The target is an HPt domain-containing protein.

Target sequence: MEQHYKLIRVRELADNDEEFVATLVGAFLEEVPEDAERLKKAVADKNYFEAYQAAHKMKPTIDLFELGVLDILIEVQDWGKFEKKEMDITNQLHTVLTAVENTVNEMKLDFNL

Starting binder sequence: MKNRDKRRKSDDLIEGAPISDVIFLARFIRRIRRSIEKNGKLSESEQKIYNKAKRIYKRLKKRLKEQ

Co-folded model of the target and the binder:
Amino acid sequence: MEQHYKLIRVRELADNDEEFVATLVGAFLEEVPEDAERLKKAVADKNYFEAYQAAHKMKPTIDLFELGVLDILIEVQDWGKFEKKEMDITNQLHTVLTAVENTVNEMKLDFNL
Amino acid sequence: MKNRDKRRKSDDLIEGAPISDVIFLARFIRRIRRSIEKNGKLSESEQKIYNKAKRIYKRLKKRLKEQ
Repeated sequence: MEQHYKLIRVRELADNDEEFVATLVGAFLEEVPEDAERLKKAVADKNYFEAYQAAHKMKPTIDLFELGVLDILIEVQDWGKFEKKEMDITNQLHTVLTAVENTVNEMKLDFNL
Repeated sequence: MKNRDKRRKSDDLIEGAPISDVIFLARFIRRIRRSIEKNGKLSESEQKIYNKAKRIYKRLKKRLKEQ
């Protein structure tokens, strides 16, 4: 059984209220794909500040839903935050974007969206 | 009493299990608030969810302040 995200912490936060859990999943689906696209564009444009802002905004949600890529997302964040011009962040970015895409697809199946 | 001449804000924000949760809930609440401004009132079920989000948010923020 593959799972690209987890609801353990989301359920704890929601006091096991499954209607509230579903609503928080909806919030993920509304916000995280936009943030991921912002991050993708920022890295492509070498807009370090935008990449930092997009990655930084994504951290709480990636952490809460446990996509398993928080450390990698922080690498992308820090590439932007510290303007690490010598670093090729392409693989780390791809890993984050793939995790988001897989999570979005799995959430839509799990919640019949 | 009070803080001294120096204080370390970043120490408070870096630590604590619920920081991610607080930030996520703040954005969730803000998104609902923007929807009300554009679309009007919430349904009864949406209002229940909104009120629950605010209660959880307040609880987590209190926990962070007490650390």

Every structure here is a computed model of binder and target, and every binding outcome is a prediction drawn from those models, not a measurement.

What does F24T, in the binder's second helix, do to the complex?

Prediction: Predicted binding is about the same, so the starting design remains the running best. Phe24 rests against the target's Leu24, Thr61, Leu64 and Phe65, whereas threonine only grazes its Pro60. The binder shifts and finds other contacts, including a backbone hydrogen bond from Ile19 to target Glu31, which may offset the lost packing.

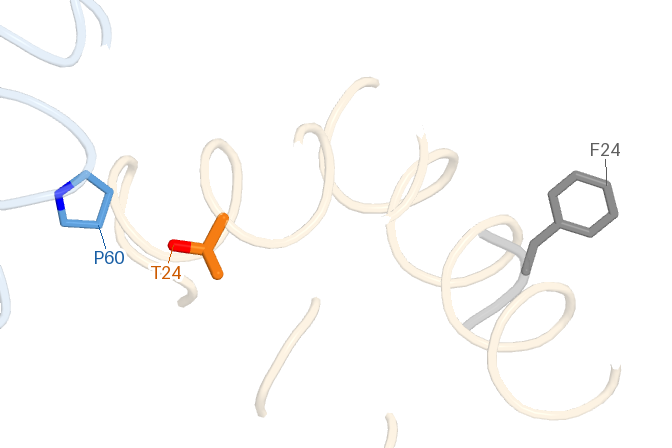
F24T near target Pro60, with the old side chain gray, the new one orange and target residues blue. Dashes in these pictures mark polar contacts in a single prediction; a bond that most other predictions lack is treated as absent in the text.

How does R27M/K52H, spanning the second and third helices, fare?

Prediction: This candidate is predicted to bind far more weakly and is dropped. Arg27 lay against target Lys57 and hydrogen-bonded to its backbone, while Lys52 touched target Phe20 and formed a salt bridge with Asp17. The model finds no reliable placement for the candidate. Losing those polar links is a plausible cause, but neither swap can be singled out.

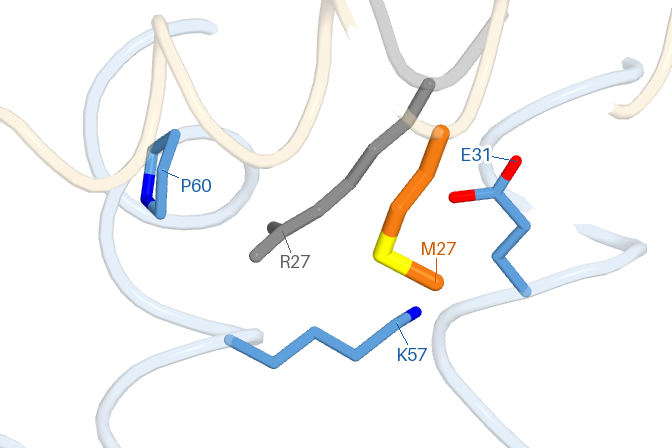
R27M with target Glu31, Lys57 and Pro60.

What about R27D on its own?

Prediction: The swap is predicted to destabilize the complex and is not kept. Again the binder's placement is uncertain. Aspartate is probably too short to reach along target Lys57, and it cannot donate arginine's hydrogen bond to that backbone.

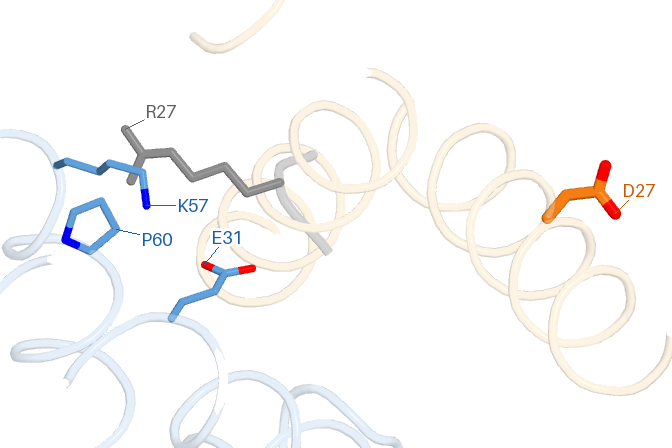
R27D with target Glu31, Lys57 and Pro60.

What follows from I23A in the second helix?

Prediction: Predicted binding is much stronger, and this becomes the running best. Alanine touches target Pro60 just as isoleucine did, but the binder repositions and its Arg59 gains a hydrogen bond to the backbone of target Leu13. The smaller side chain may let the helix settle more comfortably against the rigid proline.

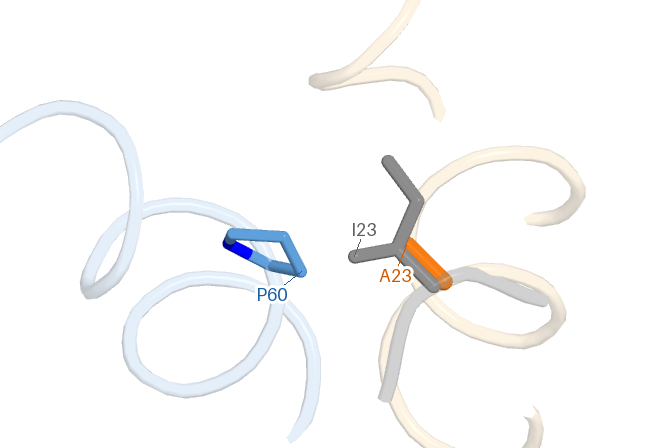
I23A beside target Pro60.

How does R8L/A53R, in the first and third helices, compare?

Prediction: It is predicted to bind far worse and is discarded. Position 8 makes no lasting contact with either side chain. Ala53 touched target Phe20, but arginine there finds no stable partner, and the binder sits differently. A long, charged residue may not fit beside that ring, although neither swap is tried alone.

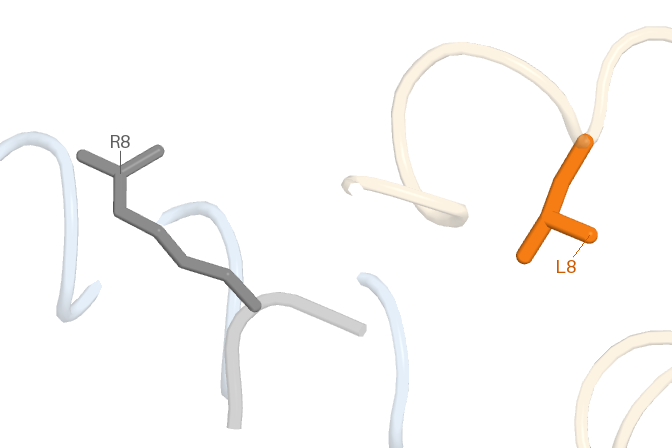
R8L, with no target residue close enough to draw.

What is the effect of R27F/R59Q?

Prediction: The pair is predicted to be harmful, leaving the running best unchanged. Phenylalanine still lies against target Glu31 and Lys57, but lacks Arg27's salt bridge to Glu31 and its hydrogen bonds to Thr61 and the Lys57 backbone. Glutamine gives up Arg59's links to target Leu13 and Asp15. New contacts with target Glu19 apparently do not make up for these losses.

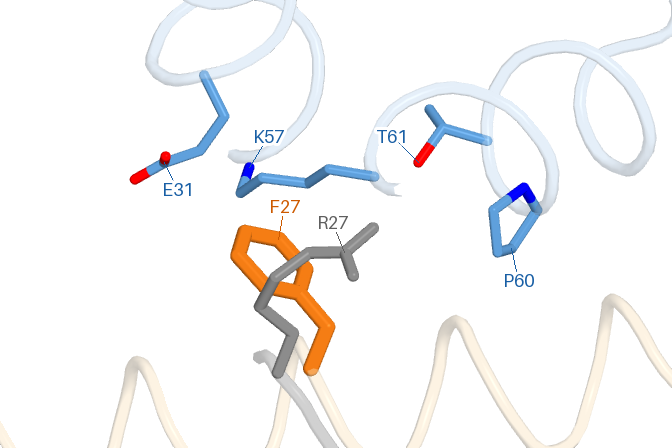
R27F with target Glu31, Lys57, Pro60 and Thr61.

Does R4K, near the start of the first helix, matter?

Prediction: It is predicted to be harmless but brings no gain, so it is not adopted. Neither side chain holds on to the target, and the charge is preserved. A salt bridge from binder Asp11 to target Lys81 disappears at no evident cost.

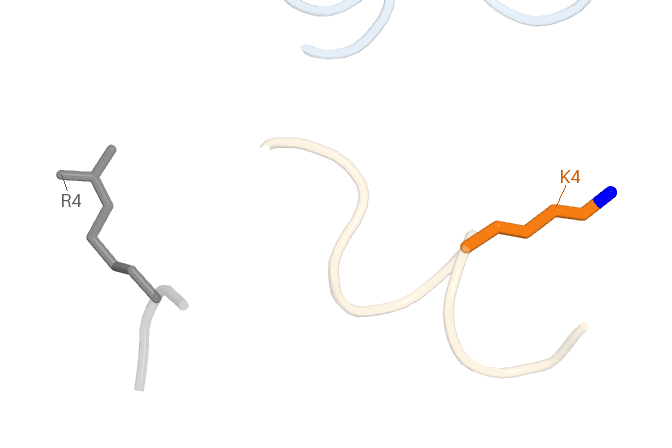
R4K, with no target residue close enough to draw.

What happens with L25D in the second helix?

Prediction: The candidate is predicted to bind much more weakly and is set aside. Leu25 made a hydrophobic contact with target Leu13, and with aspartate no dependable arrangement emerges. Burying a charge against a leucine is likely to be costly.

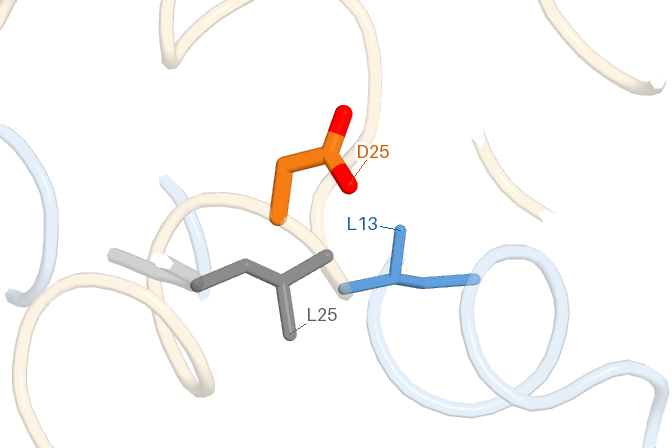
L25D beside target Leu13.

Where does A23P/I56V lead?

Prediction: Predicted binding is far weaker, so neither swap stays. Proline still touches target Pro60, but the binder shifts and its Ser20 loses contact with that residue, along with a hydrogen bond to target Asp63. In the third helix, valine keeps Ile56's contact with target Leu13 but no longer reaches Phe20. Backbone strain from proline, thinner packing, or both could be responsible.

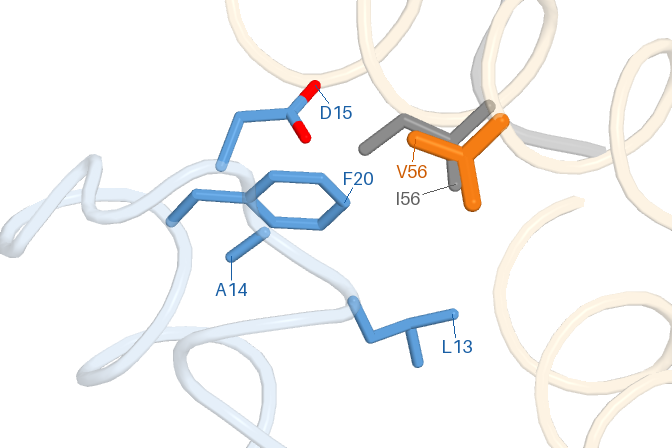
I56V with target Leu13, Ala14, Asp15 and Phe20.

What does F24T/F28L do along the second helix?

Prediction: It is predicted to destabilize the complex greatly and is rejected. Phe28 covered the target's Phe20, Thr23, Leu24 and Ala27, next to the patch under binder Phe24. Neither replacement keeps a consistent contact, and the binder moves. F24T alone was tolerated in the starting design, which suggests that the loss of Phe28, or of both rings together, is the difficulty.

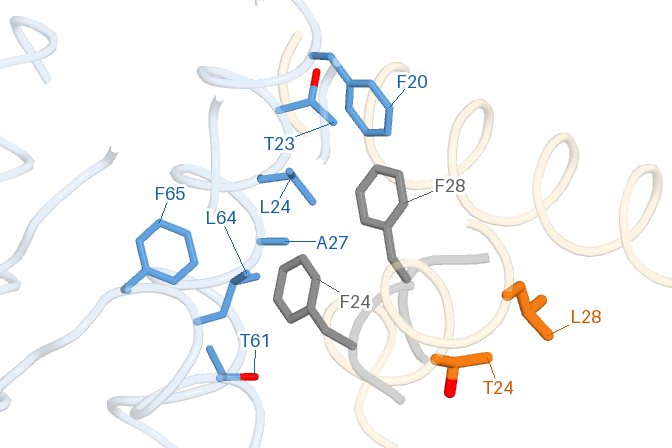
F24T/F28L with target Phe20, Thr23, Leu24, Ala27, Thr61, Leu64 and Phe65.

How does A53S/I56K, in the third helix, turn out?

Prediction: Predicted binding hardly changes, and the running best stands. Serine keeps alanine's contact with target Phe20. Lysine leaves that ring but still lies against target Leu13 and pairs with Asp15, while binder Arg59 loses its links to both. This looks like an even trade, with one positive side chain taking over from another.

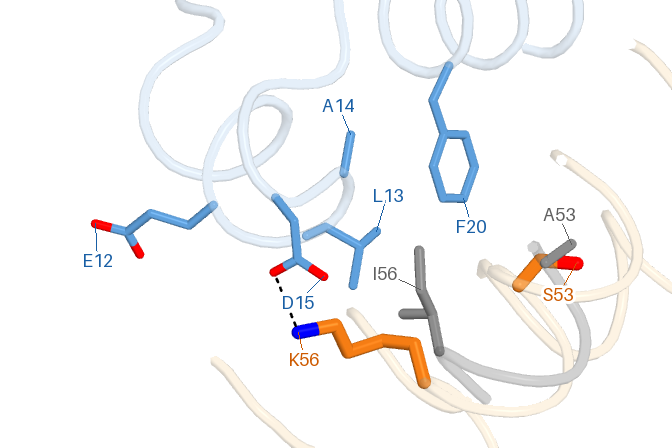
A53S/I56K with target Glu12, Leu13, Ala14, Asp15 and Phe20.

What comes of F28M?

Prediction: The binder is predicted to bind far worse, so Phe28 stays. Methionine reaches the target's Phe20 and Leu24 but misses Thr23 and Ala27, even as binder Phe24 picks up the latter. This patch seems to need the breadth of a ring, which a flexible hydrophobic chain cannot supply.

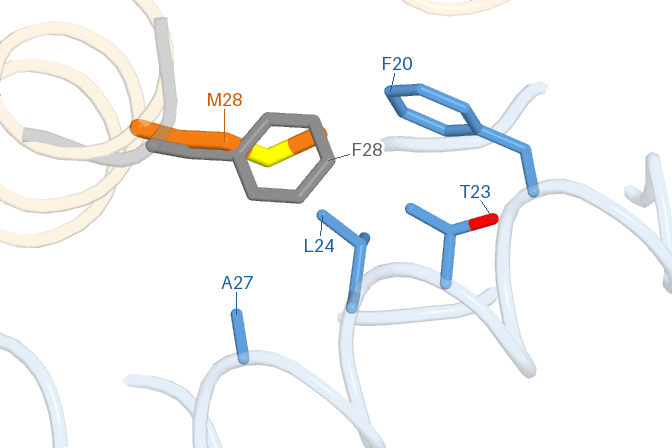
F28M with target Phe20, Thr23, Leu24 and Ala27.

And what of F24L?

Prediction: Predicted binding is weaker, and the swap is left behind. Leucine keeps the target's Thr61 and Leu64 and adds Pro60, but loses its Leu24 and Phe65. The binder shifts, taking Ala23 off target Pro60. Since the even smaller threonine was tolerated before I23A, the ring's value may depend on how the binder is seated.

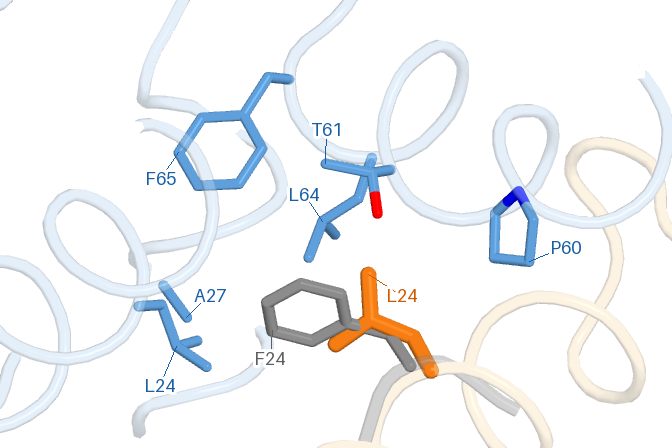
F24L with target Leu24, Ala27, Pro60, Thr61, Leu64 and Phe65.

What does L60T, late in the third helix, change?

Prediction: It is predicted to bind about as well and is not carried forward. Leu60 rests on target Leu13, which threonine merely brushes. That contact appears to be peripheral.

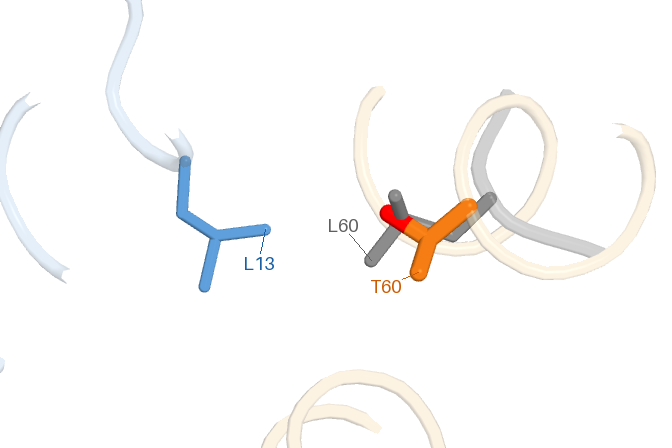
L60T beside target Leu13.

How does S20H/L25M, in the second helix, perform?

Prediction: The candidate is predicted to bind more tightly and becomes the running best. Histidine preserves serine's contacts with target Pro60 and Asp63, including the hydrogen bond to Asp63. Methionine stays on target Leu13 and extends to Phe20. Elsewhere, binder Asp12 pairs with target Lys59, binder Leu13 meets target Ile74, and binder Glu15 meets target Leu70, while the bridge to target Lys81 is lost. The wider footprint may explain the gain, which cannot be assigned to either swap.

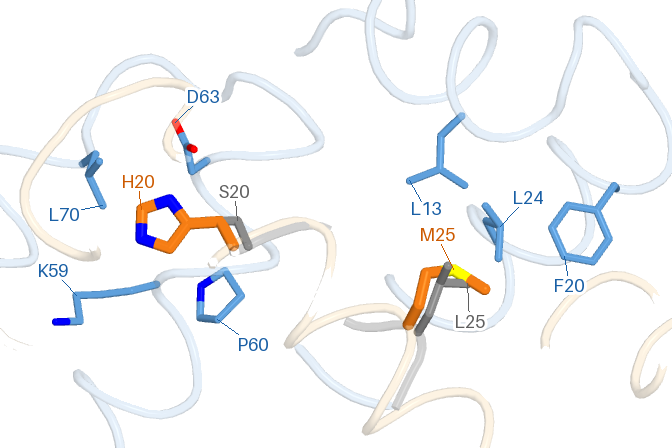
S20H/L25M with target Leu13, Phe20, Leu24, Lys59, Pro60, Asp63 and Leu70.

What is the result of N3P/R31K, in the first and second helices?

Prediction: Predicted binding is essentially unchanged, so the running best is retained. Position 3 does not engage the target before or after. Lysine keeps Arg31's salt bridges to target Glu30 and Glu31, though it no longer packs against the latter. Positive charge seems to be the main requirement here.

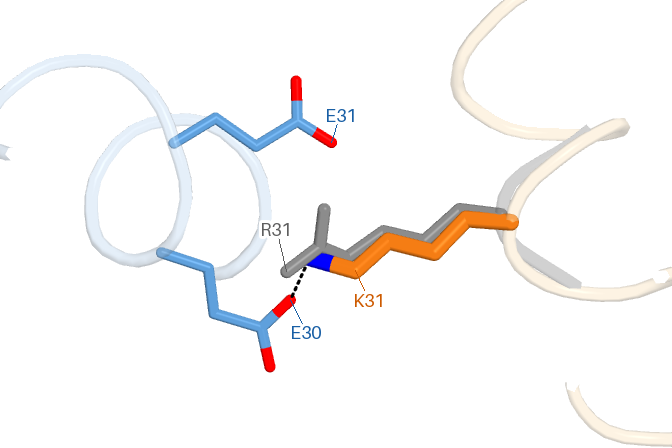
R31K with target Glu30 and Glu31.

How does F28I/I49L, across the second and third helices, fare?

Prediction: The pair is predicted to be harmful and is not kept. Of the target patch beneath Phe28, isoleucine retains only Leu24. Leucine at position 49 stays on target Phe20 but trades Thr23 for Glu19. The binder shifts and its loop loses contacts with target Asp63 and Leu70. The result fits a need for the ring at position 28, though I49L may contribute.

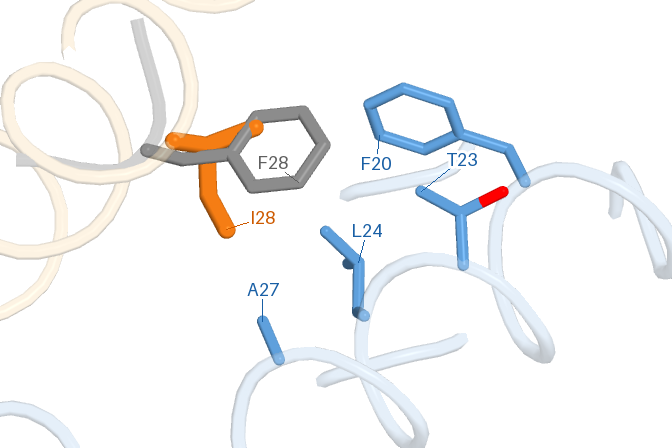
F28I with target Phe20, Thr23, Leu24 and Ala27.

The best design overall carries S20H/I23A/L25M. It is predicted to bind far better than the starting design, and its interface is modelled with confidence.

Final binder sequence: MKNRDKRRKSDDLIEGAPIHDVAFMARFIRRIRRSIEKNGKLSESEQKIYNKAKRIYKRLKKRLKEQ

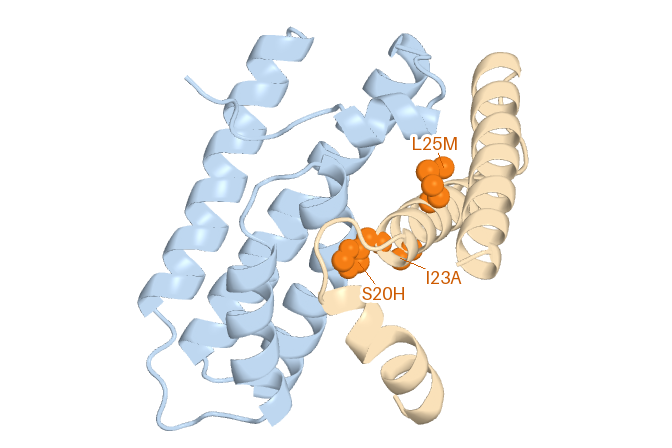
The final complex, with the target pale blue, the binder pale orange and the side chains that differ from the start as orange spheres.

The predictions favor a binder whose second helix covers the target's hydrophobic face with aromatic rings: Phe28 over target Phe20, Thr23, Leu24 and Ala27, and, in the improved designs, Phe24 over target Leu24, Thr61, Leu64 and Phe65. They favor a small residue at position 23 against target Pro60, a hydrophobic one at 25 against target Leu13, and a hydrogen-bonding one at 20 beside target Asp63. From the third helix, Ile49 and Ile56 add packing around target Phe20.

Around that core, the models favor positive side chains: arginine at 27 along target Lys57 and Glu31, arginine or lysine at 31 for target Glu30 and Glu31, and Lys52 and Arg59 for the loop bearing target Asp15 and Asp17. Positions 3, 4 and 60 appear tolerant. The predictions argue against aspartate at 25 or 27 and against shrinking Phe28. Proline at 23 and arginine at 53 also look risky, although each appears only alongside another swap.